# An antibody Fv against a bacterial DUF3791 protein

The target is a bacterial DUF3791 domain-containing protein: MQQEATHIFRAIDDKLMEFVVFAIESAAQKTGIPAPVLYNRLEKVDLITRYLIEGYDMLHTQSREYIADTLIEALDNWERYYKEKEKQS

The starting Fv, numbered sequentially along each chain, is: VH: QVQLVQSGAEVKKPGSSVKVSCKASGGSLNVHSISWVRQAPGQGLEYLGWIILPRGLPKYNEKFKGRVTITADKSTSTAYMELSSLRSEDTAVYYCARFFEDFIYPDDDDAYWGQGTMVTVSS VL: DVVMTQSPLSLPVTLGQPASISCRSSQSLLYYSRYARLYWFQQRPGQSPRRLIYKVSNRDSGVPDRFSGSGSGTDFTLKISRVEAEDVGVYYCMQSFRLTLTFGQGTKLEIK

Predicted structure:
Amino acid sequence: MQQEATHIFRAIDDKLMEFVVFAIESAAQKTGIPAPVLYNRLEKVDLITRYLIEGYDMLHTQSREYIADTLIEALDNWERYYKEKEKQS
Amino acid sequence: QVQLVQSGAEVKKPGSSVKVSCKASGGSLNVHSISWVRQAPGQGLEYLGWIILPRGLPKYNEKFKGRVTITADKSTSTAYMELSSLRSEDTAVYYCARFFEDFIYPDDDDAYWGQGTMVTVSS
Amino acid sequence: DVVMTQSPLSLPVTLGQPASISCRSSQSLLYYSRYARLYWFQQRPGQSPRRLIYKVSNRDSGVPDRFSGSGSGTDFTLKISRVEAEDVGVYYCMQSFRLTLTFGQGTKLEIK
């Protein structure tokens, strides 16, 4: 099971990793936030997986500006969501 | 609770088109995406496509590409599904639903289904 | 395309007895993700579908604890520990891998 999942993930990692890097660099350039900082923030709220990886087929055909804008918006929305969830629990 | 309210039943002739609306209402309008599913009489569920309401970006089931058009009016939180070149086998109840995990817009984990819209295609 | 295959397609069950519905995918649903995007829906006669289970084993709010989901990879199961009259209907599994949805054929549960 772990070996099978690792092989499948590895088979498409190069294209996905290229896209992830492209998306984060595009958002970094637009916001002025360093890319490593953006990466850490995105991973903290699972947006690497839930957004960039899961949405690859839809997103990779979109413009650079669209990808950057939606990534920044998603980050802000999910960070706010989890911050509010912490207050309520 | 958020509700998905669909437009009323339609009777159509073969070769025509139908446009079904789905309005998200109630609460803070936490529904940001709408999926479209249909069910022919006595049959199972069949996916048509979905749309991100604020962005107006649809994704279609390839089986229906070219006949289905999904659009949104973000100001009214309404999605539309239009099916063209209707045939008798398109007779079905058409549902809008929300049951994806949102990725741009966080939402509740609960799923929502519209009440369904019966579309009858007959001569 | 991922094909979802349910069995049985017809499930007569005596009131109070357990029921089990199987769903098999043509591909593993653990691609990229820590959890499979596998869902169970119930459709009572004359009603819209209702989600029971999300991400294999999580019950939606308001769903009785007699419903449980399990499985991994390609094989998934919905169990009802004690069938009640209100459980009559058709049950569907669904997957949403890479935002492309497919449903199983449905399993009609009847009291007999």

Every structure and binding verdict here is a prediction from a modeled interface, not a measurement.

## The heavy loops and their light-chain neighbors

Does heavy L57N with light R37H improve, impair or maintain binding? It is predicted to maintain it, so the starting design stays. Heavy L57 rests on target M58 and Y66, while asparagine only grazes target Q62. Light H37 loses the arginine's salt bridge to target E54. The pose shifts, trading other contacts too, and the contacts don't explain why these losses cost so little.

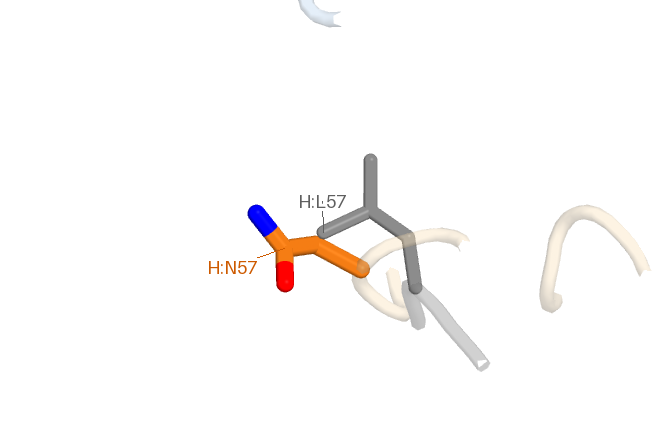
Heavy L57N, with the old binder laid onto the new pose, shows the old side chain in gray and the new in orange, with no target residue (otherwise blue) close enough to draw. These views use one predicted model apiece and draw its polar contacts as dashes; a bond that most other predictions lack is treated as absent in the text.

Is heavy P106D with light Y32F/R37G positive, negative or null for affinity? Strongly negative, by prediction. Heavy P106 sits against target N77, W78 and Y81, a largely aromatic patch that probably suits a charged aspartate poorly. Light G37 also cannot bridge to target E54. The mutant has no reliable pose, so the cause is uncertain.

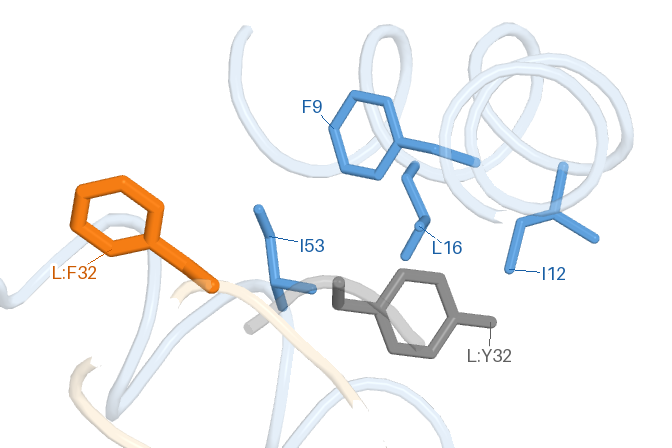
Light Y32F, laid onto the earlier design's pose, with target F9, I12, L16 and I53.

Should we expect heavy F103Y with light R98S to leave binding intact or change it? Expect a change for the worse. Heavy F103 lies against target Y51 and M58. In a shifted pose, the more polar tyrosine leaves both, meeting target R50 and hydrogen bonding to E54. Light S98 gives up a salt bridge to target D57. Either replacement could be responsible.

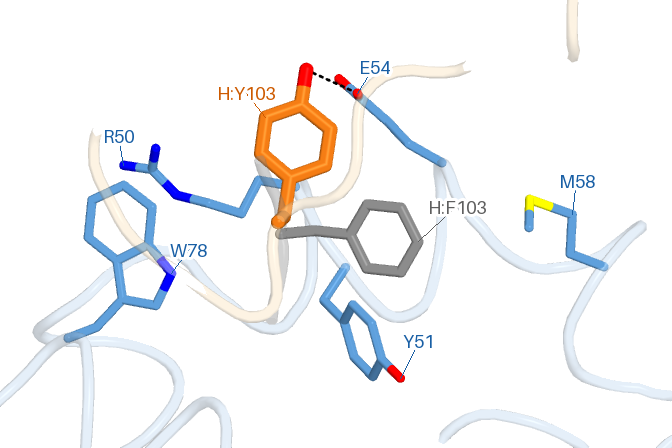
Heavy F103Y among target R50, Y51, E54, M58 and W78.

Would heavy Y105K with light Y32R make the binder better? Probably not; predicted binding is worse. Heavy Y105 presses on target E73 and hydrogen bonds to it, but lysine, despite its complementary charge, only brushes target N77. Light R32 loosens the tyrosine's hold on target L16 and I53, hydrophobic residues that offer a charge little.

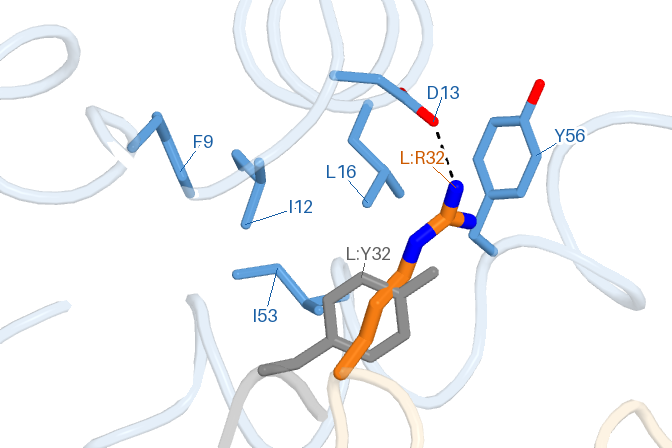
Light Y32R near target F9, I12, D13, L16, I53 and Y56.

## Around the tip of CDR-H3

What is the estimate for heavy F103W/P106L with light L99V? Predicted binding is badly impaired, and no dependable pose emerges. Light L99 only skims target E54 and G55, whereas both heavy replacements add bulk at close contacts around target Y51 and W78. Crowding is a plausible explanation.

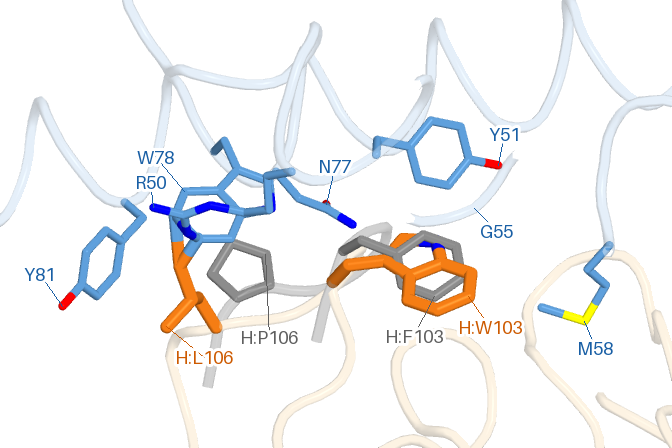
Heavy F103W/P106L with target Y51, M58, N77, W78 and Y81.

How does heavy Y105H with light Y31M rate for affinity? Null, by prediction, and it is not kept. Heavy H105 loses the hydrogen bond to target E73 but stays loosely near it, and heavy E101 gains contact with target W78. Light position 31 has no stable partner before or after. That hydrogen bond therefore seems dispensable here.

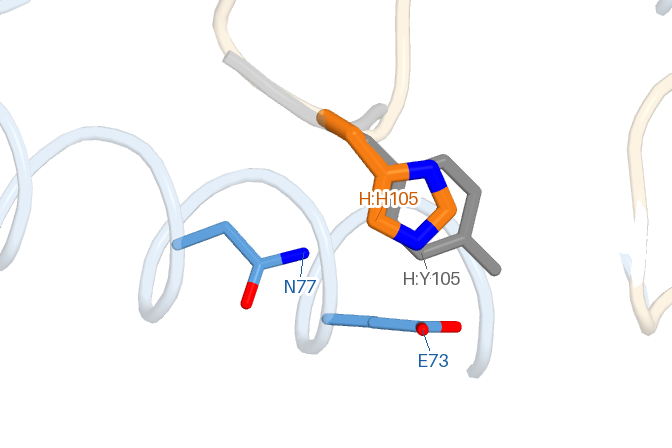
Heavy Y105H beside target E73 and N77.

Should heavy P106M with light Y32L change binding? Yes, it is predicted to become much worse, with no trustworthy pose. Both new side chains are hydrophobic, yet that appears insufficient. Flexible methionine may lack the compact shape and backbone restraint that seat heavy P106 against target W78 and Y81, though light L32 could contribute.

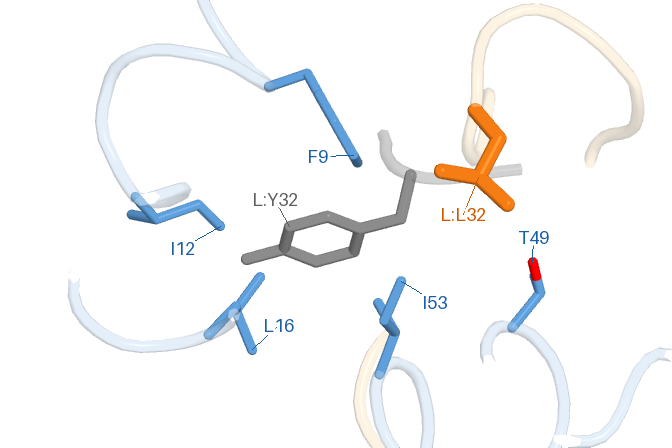
Light Y32L, laid onto the earlier design's pose, with target F9, I12, L16, T49 and I53.

Would heavy L57K/F103I/D107Y make a better binder? Probably not; it models as worse. Heavy K57 loses the leucine's nonpolar contacts with target M58 and Y66. Heavy I103 keeps target Y51 and the backbone hydrogen bond to W78 but lets go of M58, and heavy Y107 finds no lasting partner. Light R34 also loses its salt bridge to target D46, so the cost may be spread around.

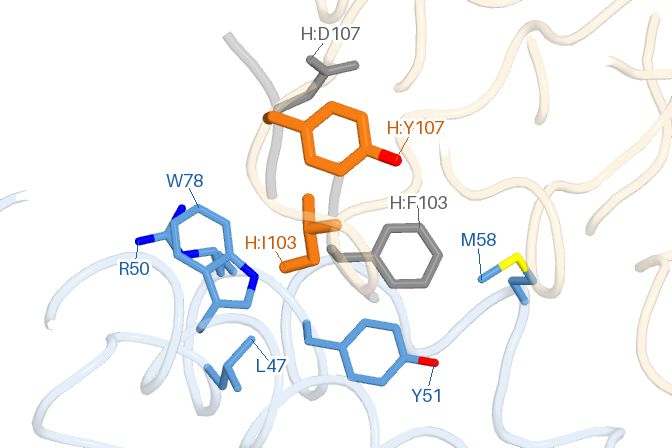
Heavy F103I/D107Y with target L47, R50, Y51, M58 and W78.

## Acidic contacts and the aromatic patch

Does heavy P54L with light R98Q improve, impair or maintain binding? It is predicted to impair it, and the pose is uncertain. Neutral glutamine cannot reproduce the salt bridge from light R98 to target D57. Heavy P54 makes no consistent contact, so any effect there may come through loop shape.

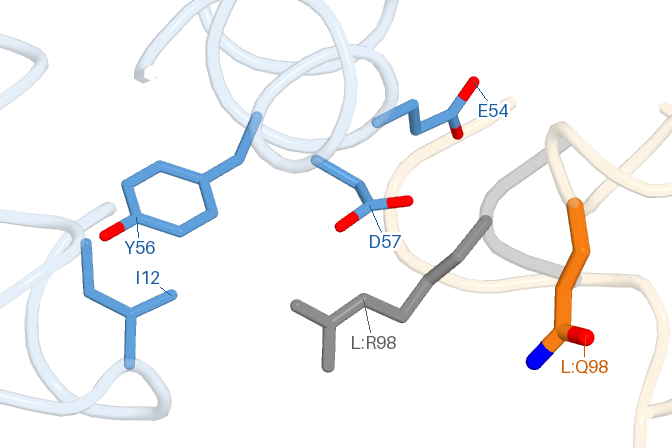
Light R98Q near target I12, E54, Y56 and D57.

Is heavy Y105R/P106S positive, negative or null for affinity? The prediction is strongly negative. Arginine could in principle pair with target E73, as the tyrosine's hydroxyl does, but no convincing pose supports that. Serine probably frees the loop and offers less nonpolar surface to target W78 and Y81.

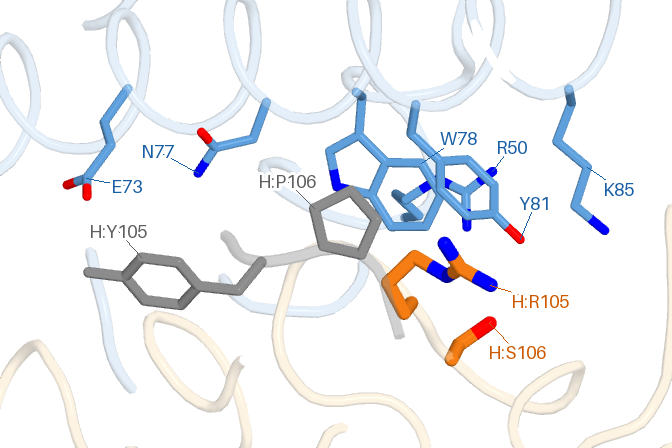
Heavy Y105R/P106S, laid onto the earlier design's pose, with target E73, N77, W78 and Y81.

Should we expect heavy I104N/Y105L to leave binding intact? No, expect it to weaken. Heavy I104 nestles among target Y51, T70, E73 and A74. Asparagine is similar in size but polar, and it loses that packing, making only a backbone hydrogen bond to target W78. Heavy L105 leaves target E73 for Y81. The vacated pocket is a likely cause, though the replacements are not separated.

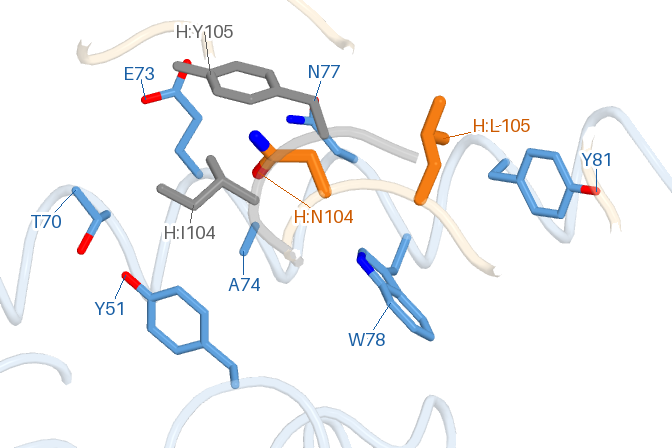
Heavy I104N/Y105L among target Y51, T70, E73, A74, W78 and Y81.

Would heavy P106S with light Y32H/L99V help? Probably not; predicted binding is far worse, with no reliable pose. Light H32 is a more polar partner for target L16 and I53, but the stronger clue is the proline. Every mutant replacing heavy P106 fares this way, whatever accompanies it.

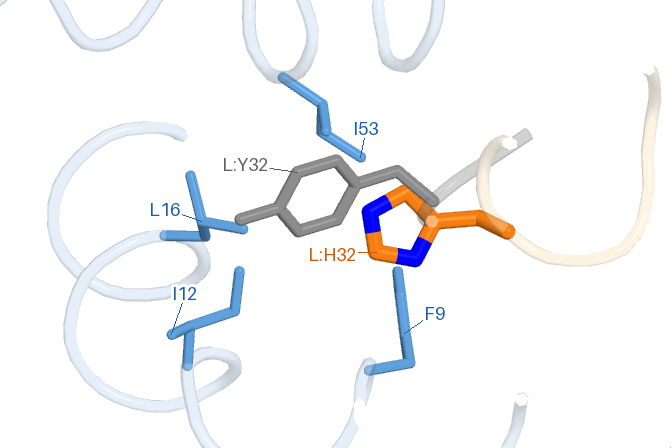
Light Y32H, laid onto the earlier design's pose, with target F9, I12, L16 and I53.

## CDR-L1 and the surrounding loops

What is the estimate for heavy R55Y with light Y32R/R37Y? Predicted binding improves, and this becomes the best design so far. Heavy Y55 swaps a salt bridge with target E73 for a hydrogen bond, keeps T70 and adds contact with Y66. Light R32 leaves target L16 and I53 to form a salt bridge with E43. Light Y37 gives up target E54, lying against R50 and hydrogen bonding to D46 and Y82.

Salt bridges to target D46 and D57 disappear, while heavy D108 gains target Y81. Light Y32R also appears in the weaker mutant with heavy Y105K, so its value may depend on its companions.

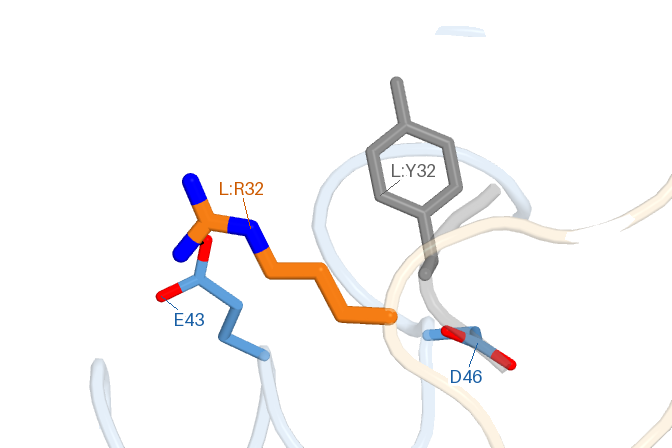
Light Y32R, with the old binder laid onto the new pose, beside target E43 and D46.

How does adding heavy F100M/F103P rate for affinity? Positive, by prediction, and both replacements join the best design so far. Heavy P103 keeps target Y51 and the backbone hydrogen bond to W78 while releasing M58. Heavy position 100 has no regular contact either way. The contacts don't explain the gain, though proline may help hold the loop in its bound shape.

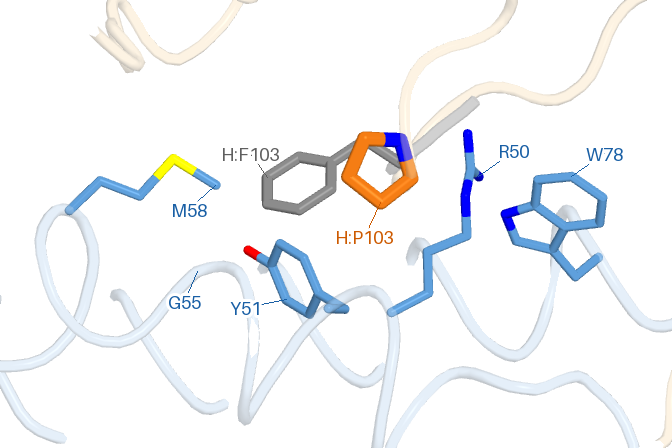
Heavy F103P with target R50, Y51, G55, M58 and W78.

Should heavy D108L with light L99E change binding? Yes, it is expected to become far worse. Leucine loses heavy D108's hydrogen bond to target Y81 and salt bridge to K85. Light L99 now rests on target R50 and E54, but in the mutant's shifted pose glutamate lands beside target D57, where like charges probably repel. Light R32 loses target E43 as well.

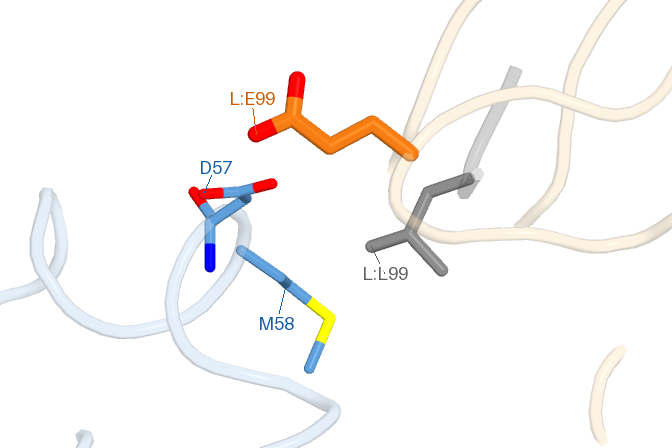
Light L99E, with the old binder laid onto the new pose, near target D57 and M58.

Would light R34Y/Y35F make the binder better? Probably not; predicted binding is about unchanged, and neither replacement is kept. Light Y34 trades a salt bridge with target E86 for contact with Y82, while light F35 keeps target Y82 and adds Y81. Aromatic packing may roughly offset the lost charge pair.

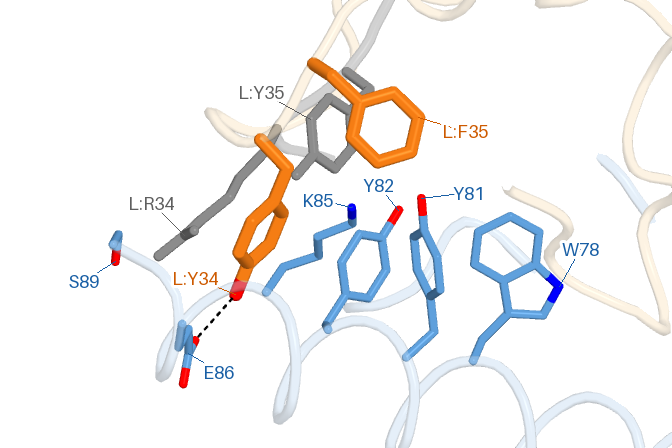
Light R34Y/Y35F with target W78, Y81, Y82, K85, E86 and S89.

## The whole interface

The best design overall carries heavy R55Y/F100M/F103P and light Y32R/R37Y. It is predicted to bind far better than the start, with moderate confidence in the modeled interface.

Its sequence is: VH: QVQLVQSGAEVKKPGSSVKVSCKASGGSLNVHSISWVRQAPGQGLEYLGWIILPYGLPKYNEKFKGRVTITADKSTSTAYMELSSLRSEDTAVYYCARFMEDPIYPDDDDAYWGQGTMVTVSS VL: DVVMTQSPLSLPVTLGQPASISCRSSQSLLYRSRYAYLYWFQQRPGQSPRRLIYKVSNRDSGVPDRFSGSGSGTDFTLKISRVEAEDVGVYYCMQSFRLTLTFGQGTKLEIK

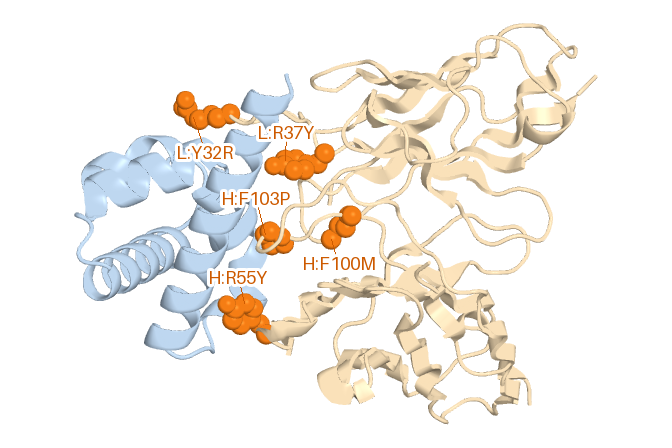
The final complex, with the target pale blue, the binder pale orange and side chains that differ from the start as orange spheres.

The predictions favor a compact, largely nonpolar CDR-H3 tip: heavy P103 on target Y51, heavy I104 among target Y51, T70, E73 and A74, and above all heavy P106 against target N77, W78 and Y81. A ring at heavy 105 and the acidic heavy D108, paired with target K85, complete the loop.

Around it, they favor tyrosines that both pack and hydrogen bond at heavy 55 and light 37, an arginine at light 32 when it can reach target E43, and leucine at light 99.

They argue against replacing heavy P106, enlarging heavy 103, making heavy 104 polar, putting a positive charge at heavy 105 or placing an acid at light 99. Since every mutant combines replacements, each of these preferences remains an inference.